Interviewer: Which surface of the thiamine biosynthesis protein ThiS, from Actinomycetota, does this nanobody cover?

Designer: A face of strands and their neighbouring loops, with hydrophobic side chains bordered by polar and charged ones. The structures and binding outcomes here are all computed, not measured.

Interviewer: The target sequence is MPVVRLHGPLRKLAGGGEHRLDGATVVDLLGALERARPAVAGWILDERGHVRRHLNVFVAGDYAEEDTPVADGDRVDVLQSISGGD

The starting nanobody, numbered sequentially rather than by an antibody scheme, is QVQLQESGGGLVQAGGSLRLTCALSERISSNSLVGWFRQPPGKEREFVASLLWGDGTPHYTDSVKGRFTISRDNAENTLYLQMNSLKTEDTAVYYCAAIVRVDSRRRSQNVYWGQGTQVTVSS

Predicted structure:
């Protein structure tokens, strides 16, 4: 399974920094995270199901788009780029 | 065209300290995210620490909290990583990264990487 790693405010909101989930792409994986952790629902994906623009996602240490494939064992880091907020 | 240049890596004994420096070739916007990643031998590159350029708010991966400090000097256009209480598992090539927003209306961003600097922690 891929591992989603959350940092900063999202880590606190989700009740933990590491989440093992299934998903074929970044957006599928983060959708699974929102379903597994309802407290973060709407904070990662927008109402149209796209990854919010202020989030920066890295797959295996490389910058990724929401449709980037994710393999078993990949580390997925989710970083924020907006000051002062969640 | 932001160029990032890391320095300060080297060989250090466990329990020791190193300070990594990342010089940015031009000024970046306050909403840019900068940070450090590392690639341990035989493993994928992993997140270490980041800060938002404008306010300096830092975030750390769990394994370095309390030991590493990320900071920046806006006047010198420089990002730092102070690494204390180093462990053998901190051995890696450390990369500086900058995520600079290109177009606020789209999810288009330029991601710039440094060349990497080797940190080796001996027991």
């Amino acid at each position: 399974m891929p591992v989603v790693r959350l940092h900063g405010p999202l880590r606190k909101l989700a009740g933990g920094g590491e989440h093992r989930l299934d998903g074929a792409t970044v957006v599928d994986l983060l959708g699974a995270l929102e379903r597994a952790r309802p407290a973060v629902a709407g904070w990662i994906l927008d109402e149209r199901g796209h990854v919010r623009r202020h989030l920066n996602v890295f797959v295996a240490g490389d910058y990724a788009e929401e449709d980037t494939p994710v393999a078993d064992g990949d580390r997925v880091d989710v970083l924020q780029s907006i000051s002062g907020g969640d | 065209q932001v160029q990032l240049q890391e320095s300060g890596g080297g060989l250090v004994q466990a329990g020791g300290s190193l300070r990594l420096t990342c010089a940015l070739s031009e000024r970046i916007s306050s909403n840019s995210l900068v940070g450090w990643f590392r690639q341990p031998p035989g493993k994928e590159r992993e997140f270490v620490a980041s800060l938002l350029w404008g306010d300096g708010t830092p975030h750390y991966t769990d394994s370095v909290k309390g030991r590493f400090t990320i900071s920046r000097d806006n006047a010198e256009n420089t990002l730092y990583l102070q690494m204390n209480s180093l462990k053998t598992e901190d051995t890696a090539v450390y990369y500086c990264a900058a995520i600079v927003r290109v177009d606020s209306r789209r999810r288009s961003q330029n991601v710039y990487w440094g060349q990497g600097t080797q940190v080796t922690v001996s027991s």

What meets what?

Designer: Nanobody framework residues F37 and W113 rest on the target's F58, and F47 on its H7, D77 and L79. CDR1 and CDR2 lie near the target's S81 and I82, and CDR3 near its R53, N56 and Y63.

Interviewer: Is the mutant with Q to D at position 109, in CDR3, predicted to bind worse than the start?

Designer: Yes, far worse. Q109 only grazes the target's R53, N56 and Y63, yet with aspartate no reliable complex emerges. A short acidic side chain may suit this spot poorly.

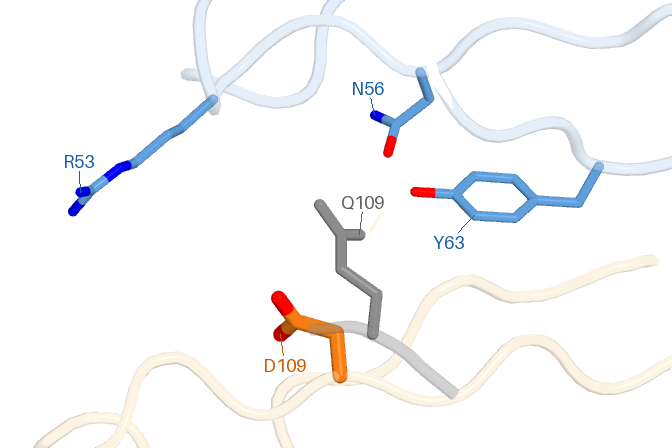
Q to D at position 109 on the earlier pose, with the old side chain gray, the new one orange and target R53, N56 and Y63 blue. Only one of the repeated predictions is pictured each time, with dashes for its possible hydrogen bonds; the text counts only contacts that most of the models share.

Interviewer: Do S to N at position 104 and R to W at position 107, both in CDR3, make a tighter or looser predicted binder?

Designer: Much looser, with no dependable pose. S104 skims the target's R53, while R107 forms a salt bridge with its E65. Tryptophan cannot pair that way, but either mutation could be responsible.

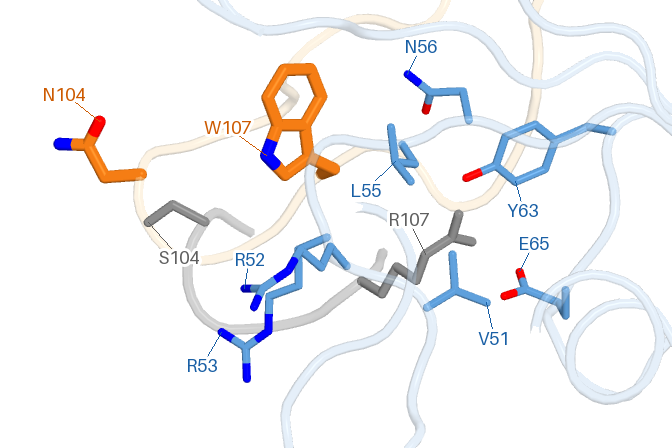
S to N at position 104 and R to W at position 107 on the earlier pose, near target R53 and E65.

Interviewer: What's the likely effect of S to P at position 104?

Designer: Likely no real change. Proline brushes the target's R53 just as serine does, so the hydroxyl seems dispensable. The starting design stays.

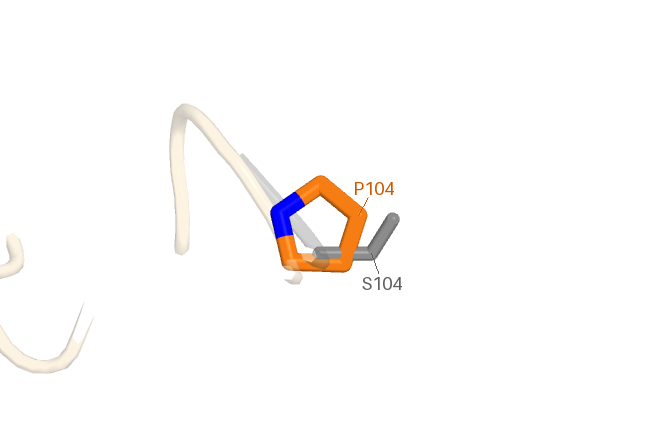
S to P at position 104, with no target residue near enough to draw.

Interviewer: Is L to Q at position 33, in CDR1, expected to weaken binding?

Designer: No, it is predicted to be equivalent. Glutamine keeps leucine's packing against the target's L79 and S81, and adds hydrogen bonds to its N56 and Q80 backbone. Those may only repay the cost of pulling an amide out of water. Leucine stays.

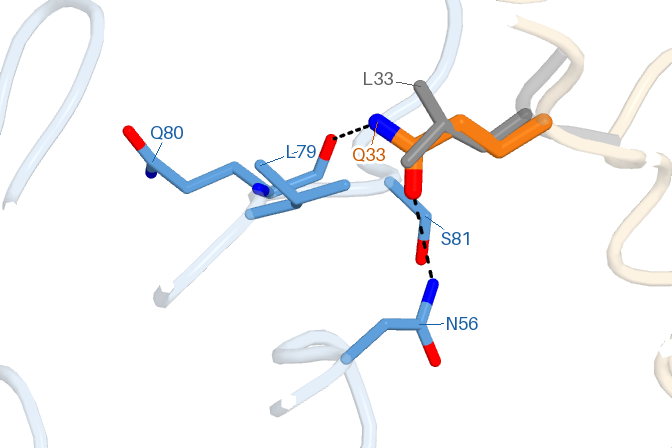
L to Q at position 33, beside target N56, L79, Q80 and S81.

Interviewer: With Q to K at position 109, is modelled binding tighter or looser?

Designer: Far tighter. Where glutamine makes glancing contact, lysine hydrogen-bonds to the target's N56 and the backbone of R53 and L55, and lies against Y63. Backbone carbonyl oxygens carry partial negative charge, which probably favors lysine's positive tip and disfavors aspartate. This becomes the best design so far.

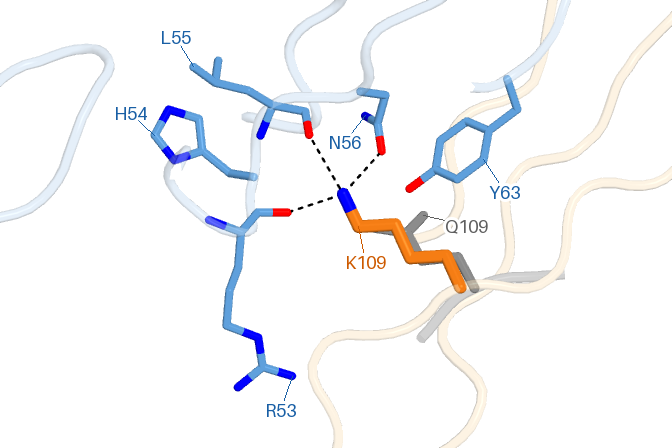
Q to K at position 109, among target R53, L55, N56 and Y63.

Interviewer: What's the likely effect of K to R at position 109?

Designer: Likely a loss in binding. Arginine retains the target's R53, N56 and Y63 contacts but misses the L55 backbone, which the nanobody's R107 picks up while releasing target V51. Charge alone seems insufficient, and lysine's compact tip may fit better.

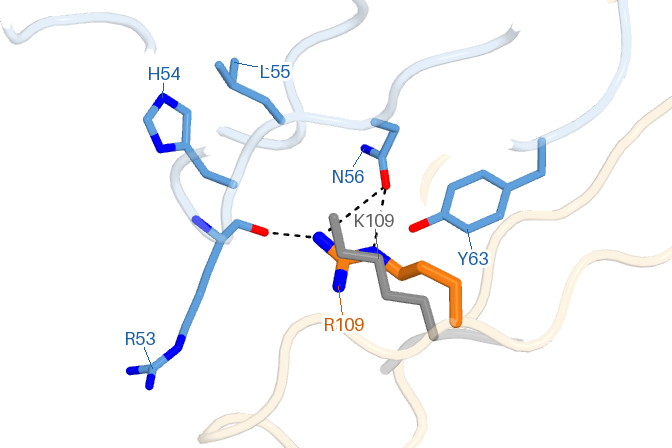
K to R at position 109, among target R53, L55, N56 and Y63.

Interviewer: Is the mutant with L to S at position 33 and R to W at position 107 predicted to trail the best design so far?

Designer: Yes, by a wide margin, and its placement is uncertain. L33 covers the target's L79, Q80 and S81, while R107 now hydrogen-bonds to its V51 backbone, close to the like-charged R53. Both roles are disturbed at once, so the blame can't be divided.

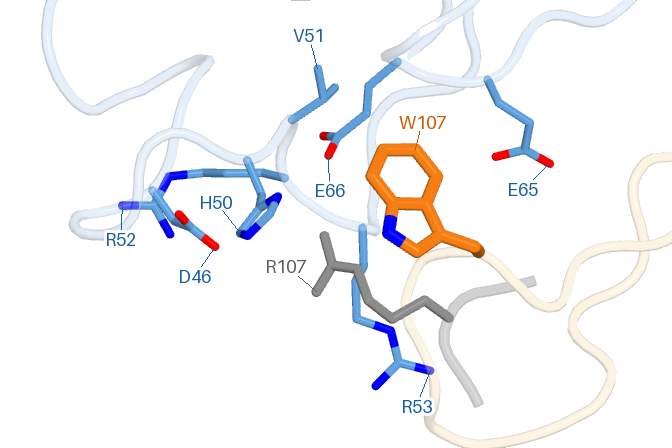
R to W at position 107 on the earlier pose, near target V51 and R53.

Interviewer: Does L to H at position 33, alone, tighten or loosen predicted binding?

Designer: It loosens it greatly, leaving no trustworthy pose. Since glutamine is tolerated, polarity is an unlikely explanation. A rigid ring may not settle against the target's L79, Q80 and S81 as a flexible side chain can.

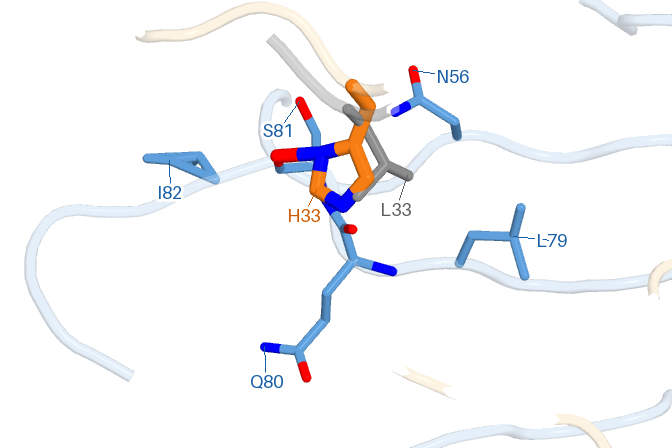
L to H at position 33, beside target L79, Q80 and S81.

Interviewer: What's the likely effect of L to H at position 33 with R to Y at position 107?

Designer: Likely a large loss, again without a settled complex. Tyrosine replaces the arginine that bonds to the target's V51 backbone, but histidine alone already does such damage, so this says little about position 107.

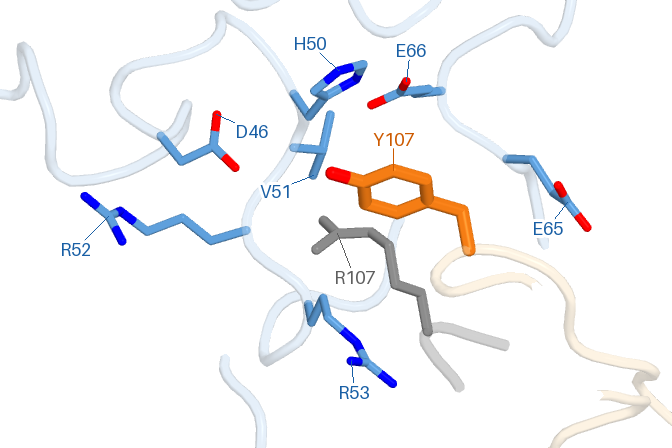
R to Y at position 107, near target V51 and R53.

Interviewer: Is I to T at position 99, in CDR3, worse for predicted binding?

Designer: Yes, much worse. Isoleucine sits against the target's N56 and F58, whereas threonine touches N56 and Y63 and leaves F58. The nanobody's F37 also loses target L79. A hydroxyl is probably a poor substitute for hydrocarbon beside the F58 ring.

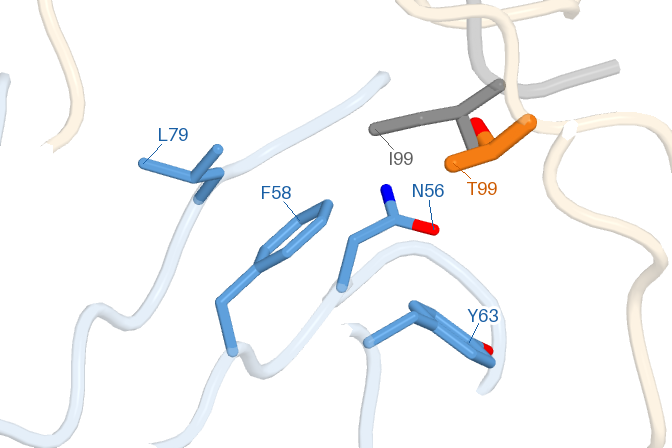
I to T at position 99, near target N56, F58 and Y63.

Interviewer: With N to D at position 31 and L to T at position 52, is the mutant expected to bind more tightly or more loosely?

Designer: More tightly, in the prediction. In CDR1, N31 hardly meets the target's S81, while D31 makes a backbone hydrogen bond with it. In CDR2, T52 keeps leucine's contact with the target's S81 and I82, gives up S83, and hydrogen-bonds to the I82 backbone. Either could supply the gain, and both enter the best design so far.

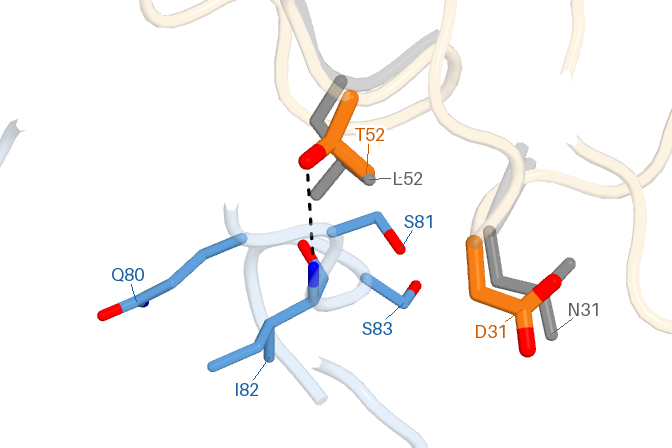
N to D at position 31 and L to T at position 52, along target S81, I82 and S83.

Interviewer: What's the likely effect of T to V at position 52?

Designer: Likely a large loss. Valine still touches the target's S81, but both the packing and the hydrogen bond at I82 disappear. The two side chains are nearly the same shape, which suggests threonine's hydroxyl matters. Leucine may compensate for lacking one through its longer reach.

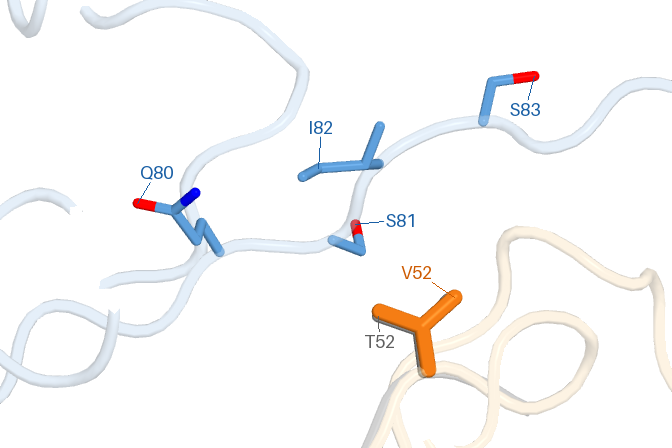
T to V at position 52, beside target S81 and I82.

Interviewer: Is the mutant with S to W at position 50 and K to L at position 109 a worse predicted binder?

Designer: Yes, far worse, with no convincing pose. Leucine cannot make lysine's hydrogen bonds to the target's R53, L55 and N56. Tryptophan also adds bulk in CDR2, where S50 just brushes target L79. Either might be enough.

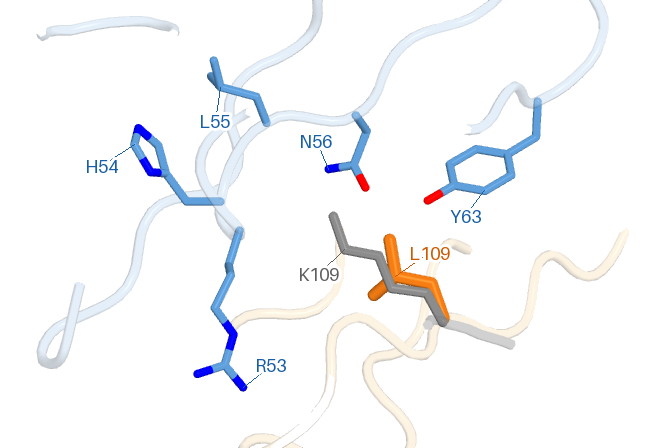
K to L at position 109, among target R53, L55 and N56.

Interviewer: Does I to V at position 99 give tighter or looser modelled binding?

Designer: Tighter. Isoleucine by now touches the target's N56, F58 and Y63. Valine drops N56 but keeps both rings, and the nanobody's H59 gains contact with target H7. Slightly less bulk may let the surfaces settle, without threonine's polarity. V99 joins the best design so far.

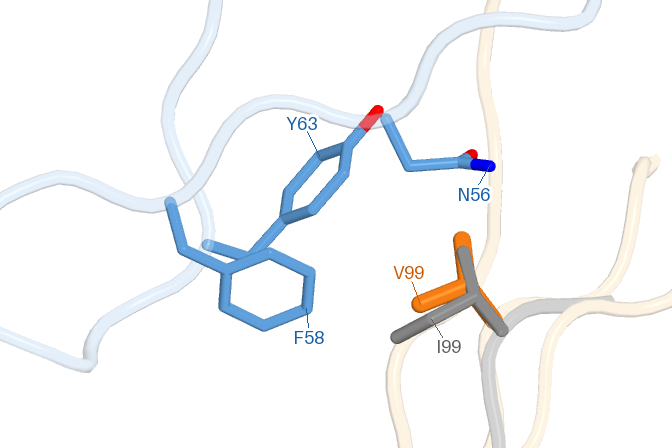
I to V at position 99, near target N56, F58 and Y63.

Interviewer: What's the likely effect of L to G at position 33 with D to F at position 103?

Designer: Likely a heavy loss. L33 now spans the target's N56, F58, L79 and S81, whereas glycine only grazes N56. In CDR3, F103 finds no lasting partner where D103 skims target R53, and S104 loses its backbone bond to R53. The missing leucine is a plausible cause, but isn't isolated.

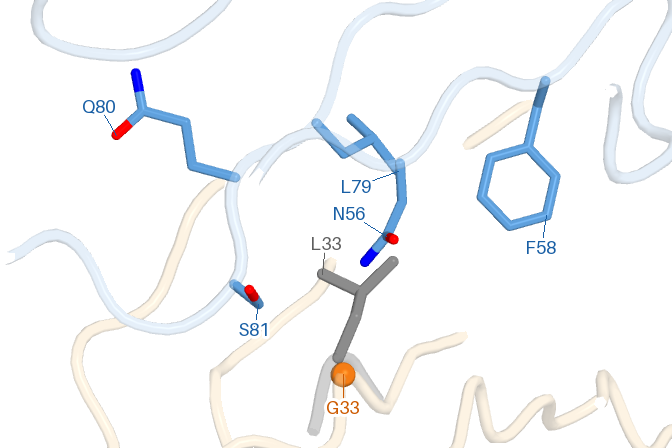
L to G at position 33, near target N56, F58, L79 and S81.

Interviewer: Is L to P at position 33 predicted to bind worse?

Designer: Yes, far worse, and the complex is no longer well defined. Proline probably lacks the reach to cover the target's N56, F58, L79 and S81, and may distort CDR1.

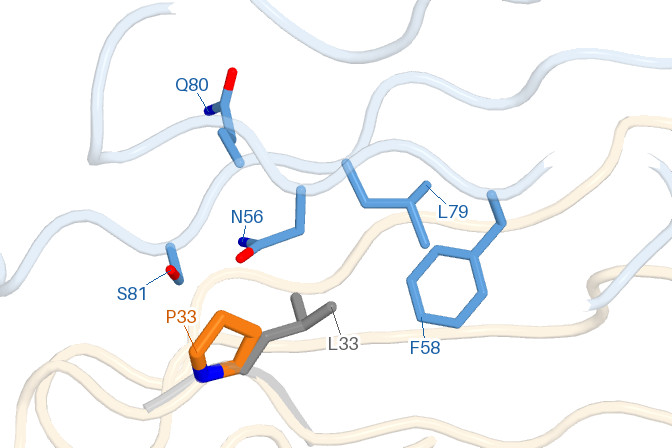
L to P at position 33 on the earlier pose, near target N56, F58, L79 and S81.

Interviewer: Is the mutant with R to K at position 106, in CDR3, tighter or looser in the prediction?

Designer: Neither, as predicted affinity about matches the best design so far. R106's backbone hydrogen bond with the target's R53 fades to a light touch, while the nanobody's S30 gains a bond to target D86. The mutation isn't kept.

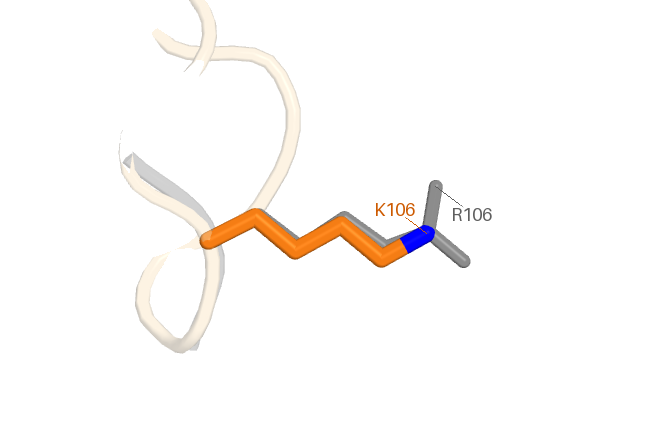
R to K at position 106, with no target residue near enough to draw.

Interviewer: What's the likely effect of R to Y at position 106?

Designer: Likely no real change. Tyrosine also trades that bond for a light touch on target R53, so neither the bond nor the charge seems essential. Arginine stays.

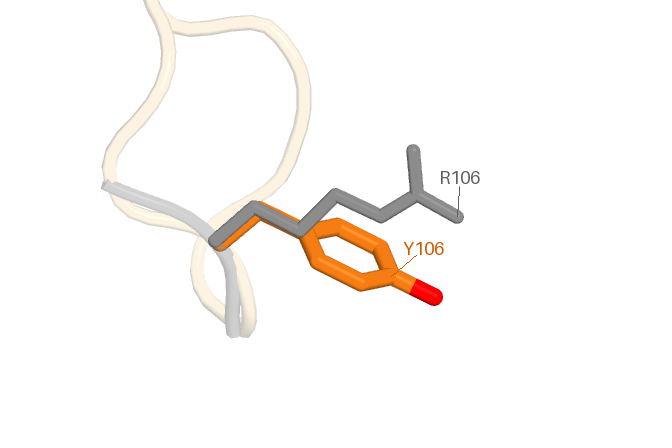
R to Y at position 106, shown without any nearby target residue.

Interviewer: Is V to F at position 111, in CDR3, expected to weaken binding?

Designer: Yes, it is predicted to be worse. Phenylalanine keeps valine's contact with the target's Y63 and reaches F58, but the nanobody's W113 loses F58, and its R45 and F47 lose packing on target G61 and D77. The ring seems to win its contact at the framework's expense.

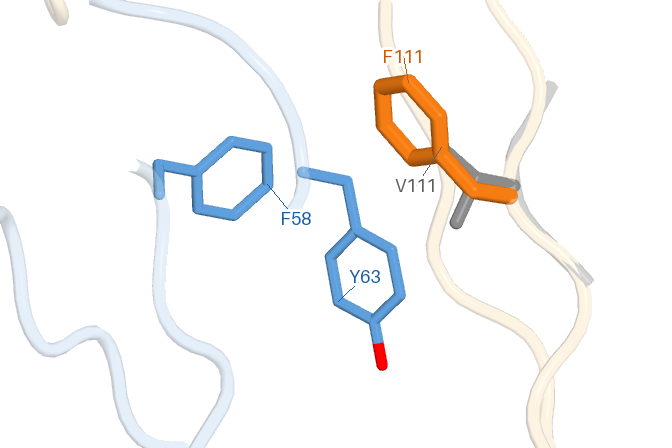
V to F at position 111, beside target F58 and Y63.

Interviewer: Which design comes out best overall?

Designer: The one carrying D31, T52, V99 and K109, with a confidently modelled interface and far better predicted binding than the start. Its sequence is QVQLQESGGGLVQAGGSLRLTCALSERISSDSLVGWFRQPPGKEREFVASLTWGDGTPHYTDSVKGRFTISRDNAENTLYLQMNSLKTEDTAVYYCAAVVRVDSRRRSKNVYWGQGTQVTVSS

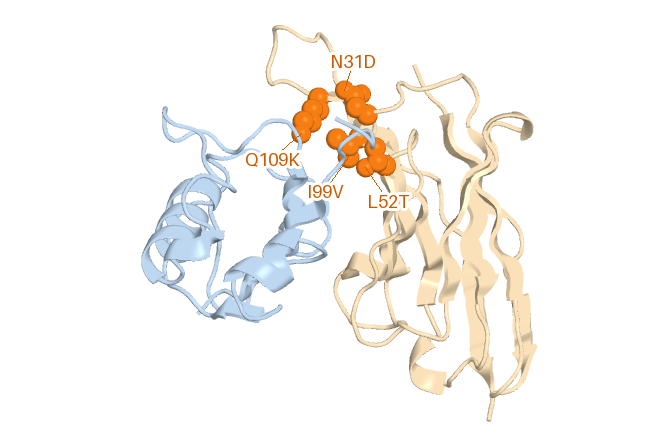
The final complex, with the target pale blue, the nanobody pale orange and side chains that differ from the start as orange spheres.

Interviewer: So what does this target want from a binder?

Designer: The predictions favor lysine at nanobody position 109, bonding to the target's N56 and the backbone of R53 and L55. Around the target's F58 and Y63, they favor small hydrophobic side chains, V99 and V111, alongside framework F37 and W113. Position 33 suits leucine, or glutamine, lying across target L79 and S81. The target's S81 and I82 suit hydrogen-bonding partners, with T52 accompanied by D31.

Framework F47 over target L79 persists, as do salt bridges from nanobody R45, E46 and D62 to target D62, R75 and R11, though none is tested by mutation. R107 ends up paired with target D46 and bonded to the V51 backbone, but is never changed alone. Positions 104 and 106 look more forgiving.

The predictions argue against aspartate or arginine at 109, histidine or proline at 33, threonine at 99, valine at 52 and phenylalanine at 111.